# Substitutions in a nanobody against a DUF4352 domain-containing protein

The target is a DUF4352 domain-containing protein from Microbacteriaceae.

Target sequence: MVEATWGQVADLGNGVQATIADSKRLEVKAETPGETSGPAVALTVELTNKSQGSIDVGSPIVTLTDQAGVLGQPTTSSPFKPFTGSVAPGKSAAAVLVFLVPRSDAGPFKLSVTYAAGQPTALFSGTI

Starting nanobody, numbered sequentially along the chain: QVQLAESGGGLVQPGGSLRLSCSASGGWDDIYKMGWYRQAPGKQRELVASIYIRIEGTTNYADSVKGRFTISRDNVEKRVYLEMNNLKPEDTAVYYCNARLFGTEYWGQGTQVTVSS

This is the structural model for those sequences.
Amino acid sequence: MVEATWGQVADLGNGVQATIADSKRLEVKAETPGETSGPAVALTVELTNKSQGSIDVGSPIVTLTDQAGVLGQPTTSSPFKPFTGSVAPGKSAAAVLVFLVPRSDAGPFKLSVTYAAGQPTALFSGTI
Amino acid sequence: QVQLAESGGGLVQPGGSLRLSCSASGGWDDIYKMGWYRQAPGKQRELVASIYIRIEGTTNYADSVKGRFTISRDNVEKRVYLEMNNLKPEDTAVYYCNARLFGTEYWGQGTQVTVSS
Repeated sequence: MVEATWGQVADLGNGVQATIADSKRLEVKAETPGETSGPAVALTVELTNKSQGSIDVGSPIVTLTDQAGVLGQPTTSSPFKPFTGSVAPGKSAAAVLVFLVPRSDAGPFKLSVTYAAGQPTALFSGTI
Repeated sequence: QVQLAESGGGLVQPGGSLRLSCSASGGWDDIYKMGWYRQAPGKQRELVASIYIRIEGTTNYADSVKGRFTISRDNVEKRVYLEMNNLKPEDTAVYYCNARLFGTEYWGQGTQVTVSS
């Protein structure tokens, strides 16, 4: 596990670097059956591939927790955008991860990101 | 739809200074990173400097401009600036503003910077 704050680079030690490129609060309007509308946070994660081989980013594992350890509820409603496909050497990809979080929850928050199964995890901390 | 407008280019003598400005309209809240790129005749477009809009302390510079150029942002006026000091003839190029949103990016039309005696 590699720890960083918002804006810092988490160097995963395998030629992949991760950072939180954006954070904001918003209201989500559910677009998918079973999804919930409400106050949310959006975090943009940018991955940079400094290795010499392509990396697969299509199956990330992500968790957001608040200061009390309460999980934010993930949603695929707009503006959610997953990582897709693979990242070629020297290139970057970004995803927008969205979690329903009460307006009163000021954080700080922790975001755990594993960009693909079996890869190192980055743990980011910050406020939104 | 984001629209970017550059200003501040021009002709300057070696050792001089210029300040480029880029205004963004139509999507500021969706932009997460802005930057300046340049392209000299016969060369590839290259990154000059970039800055994250809402995350503190996240500026990047090309090695060739470190210590001479400074990128900054004004989130109230929705602008990004490039302060260029100690300009050299090799800084001569068209300078382009870039805005990155998730899934897309936008470019300005460019502003010419010419450093010549």

All structures are computer models, and the effects on binding are predicted from them rather than measured.

## 1. Y to R at position 52

Should Y be changed to R at position 52, in CDR2, recognition of the target is predicted to stay about the same. Y52 rests against target A21 and hydrogen-bonds to target E46. R52 keeps the A21 contact and bonds to the backbone of target I20 instead.

Elsewhere, binder K33 loses its salt bridge to target E46, and binder I55 and F102 lose touch with target A21 and V96, respectively. The new bond may offset these losses, but Y52 stays.

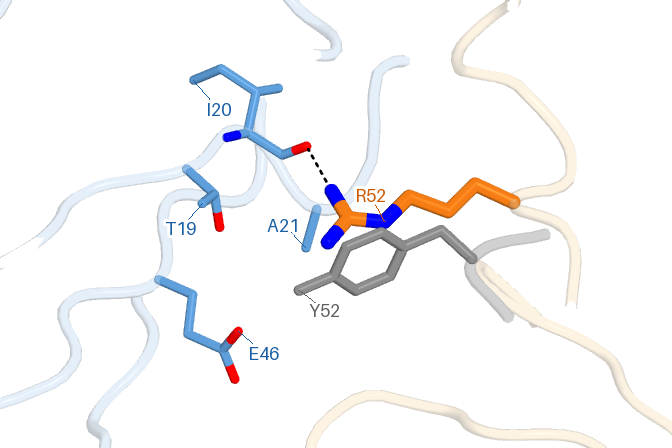
Y (gray) to R (orange) at position 52, with target T19, I20, A21 and E46 in blue. Only one of the repeated predictions is pictured each time, with dashes for its possible hydrogen bonds; the discussion ignores those that don't recur across predictions.

## 2. Y to D at position 52

Substituting Y to D at position 52 loosens the binder's predicted grip. The variant has no reliable modelled placement, so its contacts are unknown. A short carboxylate would plausibly cover less of target A21 and repel target E46, the tyrosine's hydrogen-bond partner. Y52 is retained.

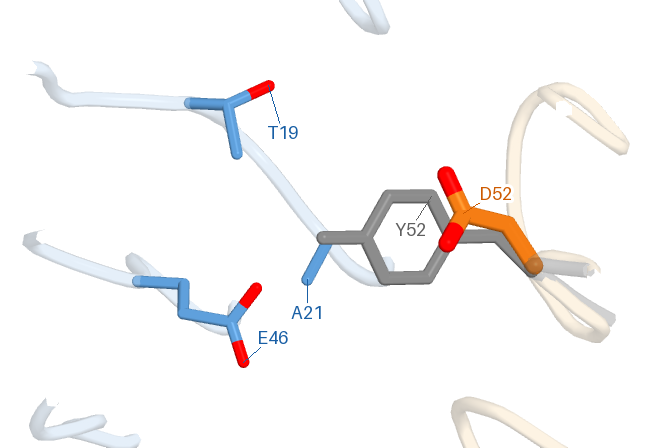
Y to D at position 52, overlaid on the earlier pose, with target T19, A21 and E46.

## 3. K to R at position 33

The variant with K to R at position 33, in CDR1, is expected to bind about as well as the starting design. Either side chain forms a salt bridge with target E46, consistent with the conserved charge. Binder I55 gains contact with target S23, while binder Y52 loses its hydrogen bond to E46. The substitution is not adopted in this step.

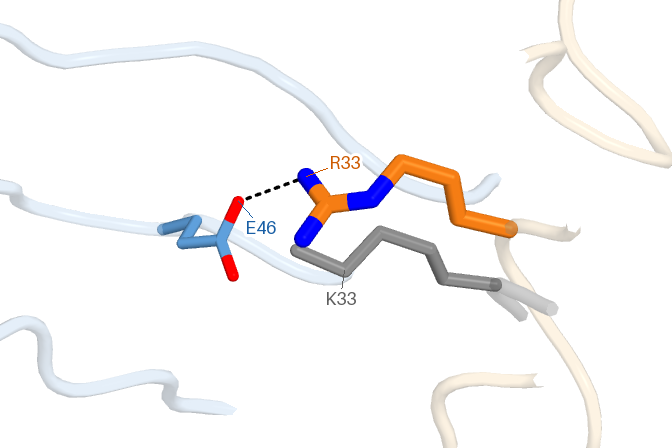
K to R at position 33, with target E46.

## 4. Y to N at position 32

In the prediction, Y to N at position 32, in CDR1, leaves the nanobody binding less tightly. Y32 lies against target A21 and D22, whereas the variant cannot be placed with confidence. The small amide probably cannot replace the ring's broad surface, and Y32 stays.

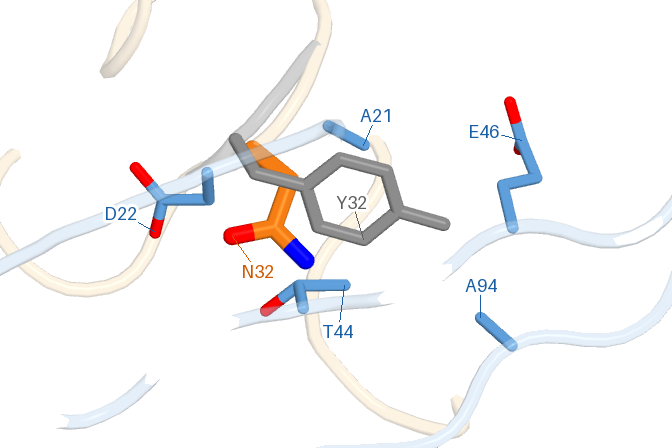
Y to N at position 32, overlaid on the earlier pose, with target A21, D22, T44, E46 and A94.

## 5. D to W at position 30

Should D be changed to W at position 30, in CDR1, recognition is predicted to improve. D30 forms a salt bridge with target K24. W30 instead lies against that lysine and reaches P79 in a target loop.

An indole can cover both the hydrocarbon part of a lysine and a proline ring, which may be worth more than a charge pair competing with water. This variant becomes the best design so far.

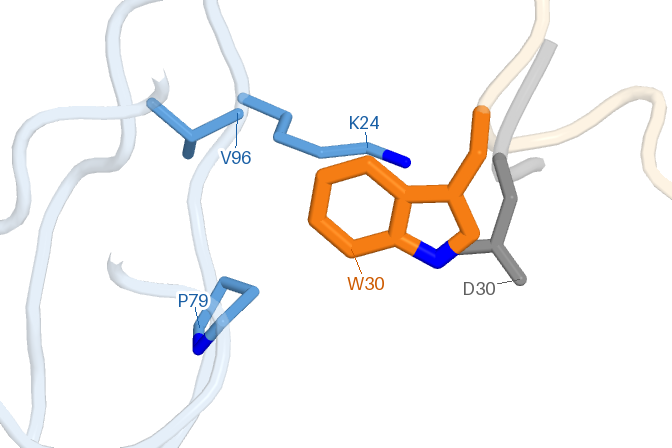
D to W at position 30, with target K24, P79 and V96.

## 6. G to T at position 103

Grafting G to T at position 103, in CDR3, onto the best design so far leaves its predicted grip essentially unchanged. Like glycine, threonine only grazes target A94, so the added side chain appears to find no useful partner. It is not carried forward.

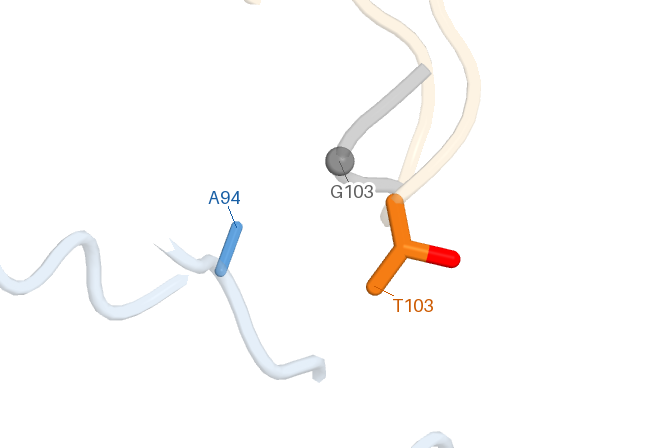
G to T at position 103, with target A94.

## 7. K to R at position 33, alongside W30

The variant with K to R at position 33, now alongside W30, is expected to bind more avidly than the best design so far. K33 pairs with target E46, but R33 has no consistent target contact, and binder R100 takes over the salt bridge. Binder Y52 also loses contact with target T19.

These contacts do not clearly explain the gain, although the contrast with step 3 suggests that a substitution's effect can depend on its neighbours. R33 is kept.

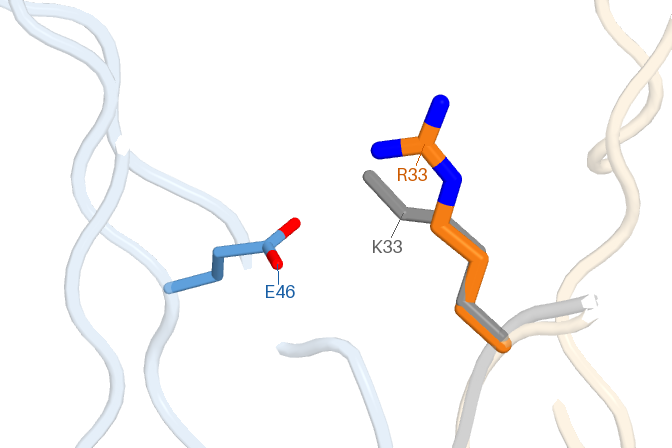
K to R at position 33, shown with target E46.

## 8. Y to N at position 52

As modelled, Y to N at position 52 leaves the nanobody binding far less tightly. Y52 sits against target A21, while the variant finds no dependable pose. Asparagine is neutral, so charge repulsion alone cannot account for the losses at this position. With arginine tolerated and aspartate disfavored, side-chain reach seems to matter. Y52 stays.

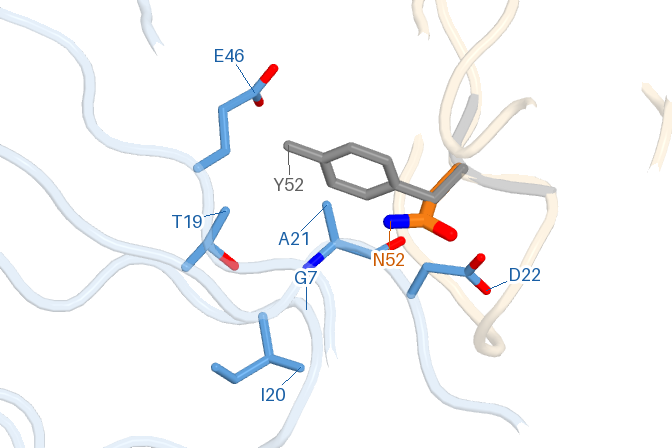
Y to N at position 52, overlaid on the earlier pose, with target G7, T19, I20, A21, D22 and E46.

## 9. D to E at position 29

Should D be changed to E at position 29, in CDR1, recognition is predicted to continue much as before. Both residues make a backbone hydrogen bond to target K24, which need not depend on side-chain length, and both are negatively charged. D29 is retained.

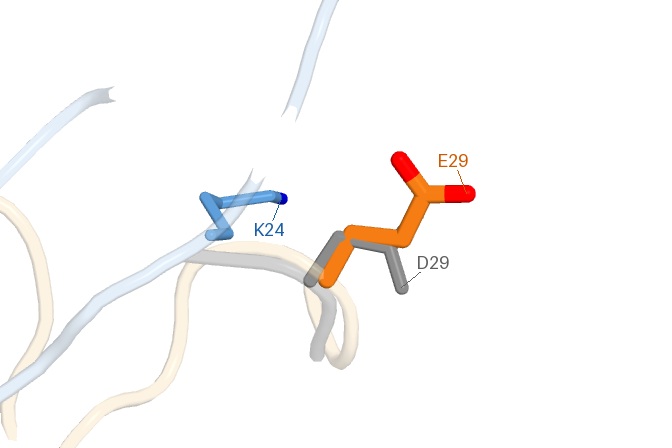
D to E at position 29, with target K24.

## 10. D to L at position 29

Introducing D to L at position 29 greatly loosens the predicted grip. The variant's placement is uncertain, and the backbone bond from D29 to target K24 does not explain such sensitivity. Since glutamate is tolerated, an acidic side chain may support the loop's shape or complement the nearby lysine. The substitution is dropped.

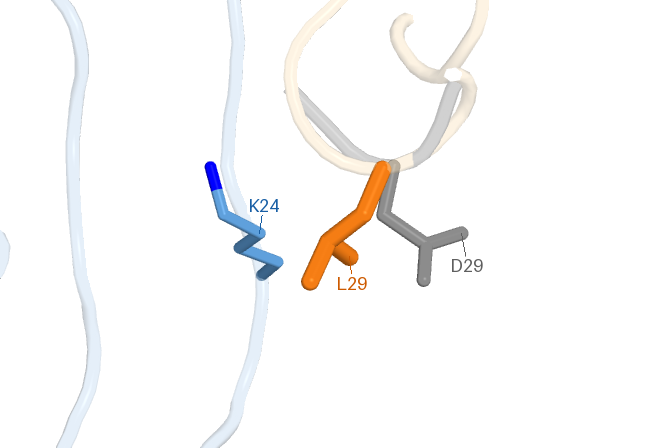
D to L at position 29, with target K24.

## 11. W to E at position 30

The variant with W to E at position 30 is expected to bind far less avidly than the best design so far. W30 here covers target K24, L26 and P79, whereas E30 makes no lasting contact. Binder Y32 also loses target T44.

A new salt bridge from binder R33 to target E46 and a contact from binder F102 to target A94 do not compensate. As in step 5, this patch appears to prefer a large aromatic surface to an acid. W30 stays.

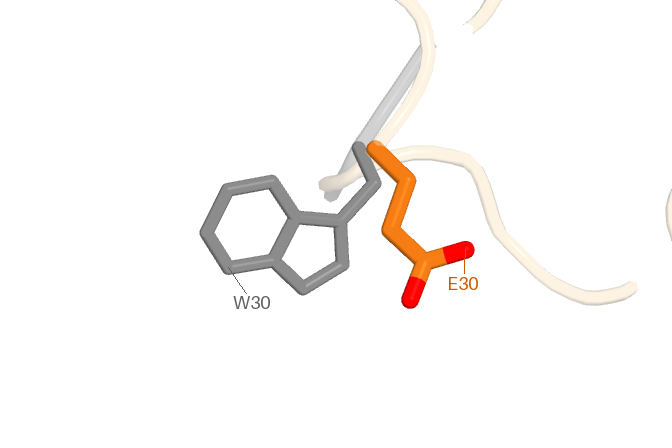
W to E at position 30, with the earlier binder overlaid on the new pose and no target residue near enough to draw.

## 12. G to D at position 103

In the prediction, G to D at position 103 leaves the nanobody binding more tightly. Where glycine only brushes target A94, D103 hydrogen-bonds to its backbone and forms a salt bridge with target K81. Threonine brings no gain here, which points to the carboxylate rather than added bulk.

Binder R33 also replaces binder R100 as the salt-bridge partner of target E46, R100 bonds to the backbone of target S92, and binder Y52 regains target T19. D103 is carried forward.

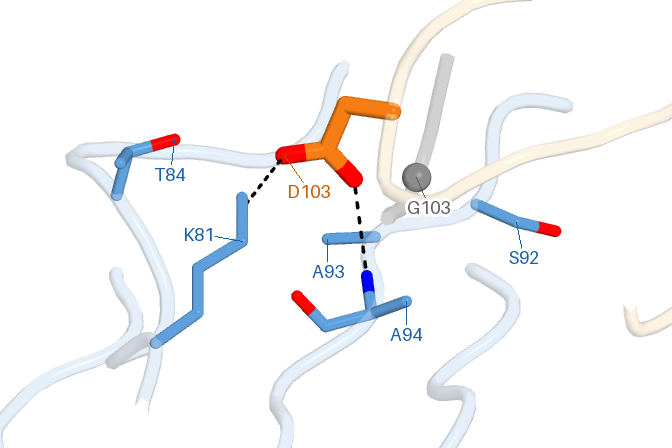
G to D at position 103, with target K81, T84, S92, A93 and A94.

## 13. T to I at position 58

Should T be changed to I at position 58, in CDR2, recognition is predicted to deteriorate. T58 touches target G7, and I58 extends to target Q8 as well, so the contacts do not explain the loss. A hydroxyl may suit this loop's polar backbone better than a larger hydrocarbon. T58 is retained.

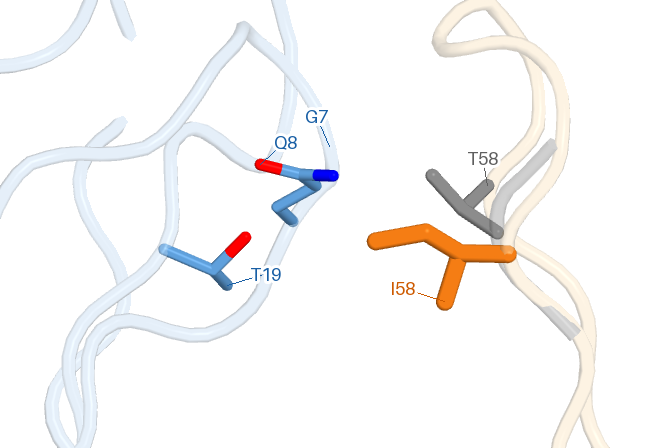
T to I at position 58, with target G7, Q8 and T19.

## 14. Y to M at position 32

Grafting Y to M at position 32 onto the best design so far greatly weakens its predicted grip. Y32 now spans target A21, D22, T44, E46 and A94 and hydrogen-bonds to E46, whereas M32 touches only T44. Binder Y52 loses target T19, and binder R100 loses target S92.

With asparagine also disfavored, the site seems to need a flat, hydroxyl-bearing ring lying across the target's strands. Y32 stays.

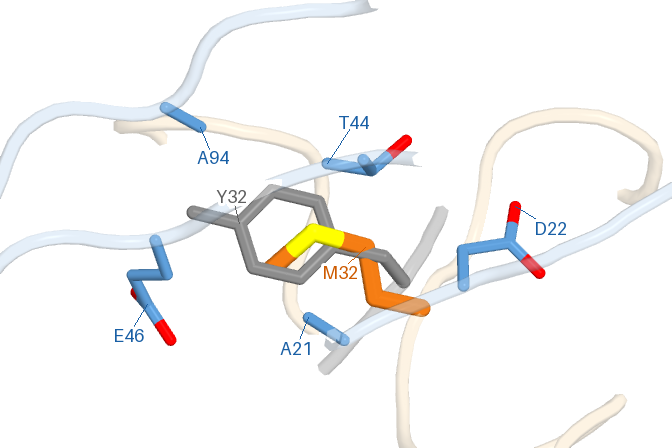
Y to M at position 32, with target A21, D22, T44, E46 and A94.

## 15. I to F at position 55

The variant with I to F at position 55, in CDR2, is expected to bind more avidly than the best design so far. F55 keeps the isoleucine's contacts with target W6, A21 and D22 and adds G7 and S23, suggesting that the ring better fills the space between loop and strand.

Binder R54 trades its salt bridge with target D22 for contact with A21, and binder Y32 also loses D22. Binder T58 now hydrogen-bonds to the backbone of target G7 instead of leaning on it, and binder R100 pairs with target E46 again. F55 is kept.

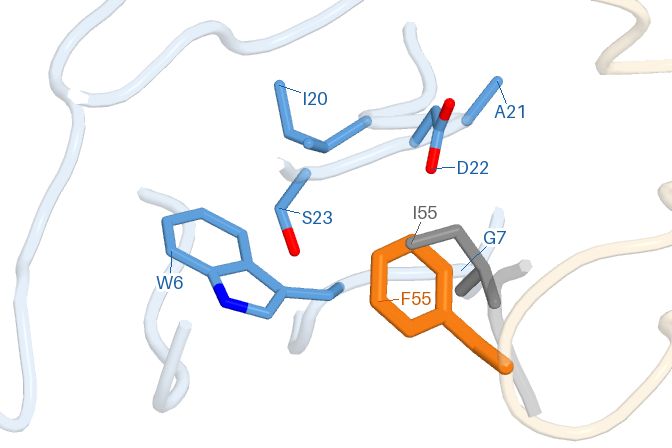
I to F at position 55, with target W6, G7, I20, A21, D22 and S23.

## Final design and target preferences

The best design overall combines D to W at position 30, K to R at position 33, I to F at position 55 and G to D at position 103. It is predicted to bind far better than the starting nanobody, with a confidently modelled interface.

Final sequence: QVQLAESGGGLVQPGGSLRLSCSASGGWDWIYRMGWYRQAPGKQRELVASIYIRFEGTTNYADSVKGRFTISRDNVEKRVYLEMNNLKPEDTAVYYCNARLFDTEYWGQGTQVTVSS

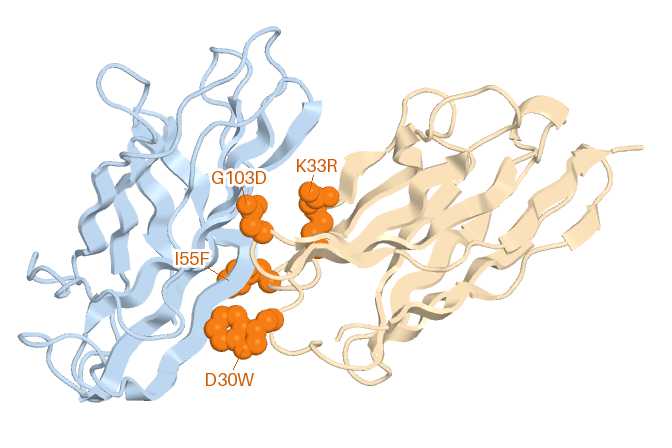
The final complex, with the target pale blue, the binder pale orange and the side chains that differ from the start as orange spheres.

The predictions favor an interface carried by aromatic side chains: W30 against target K24 and P79, Y32 and Y52 around target A21 and E46, and F55 between target W6 and the A21 to S23 strand. Binder F102 contacts target K81 and V96, but its importance is untested.

Around these rings, the predictions favor arginines at binder positions 33 and 100 facing target E46, an acid at 29 and threonine at 58. They also favor aspartate at 103, which in the final model keeps its bond to the backbone of target A94, though not its salt bridge with K81.

They argue against short polar residues at binder position 52, asparagine or methionine at 32, acids at 30, leucine at 29 and isoleucine at 58.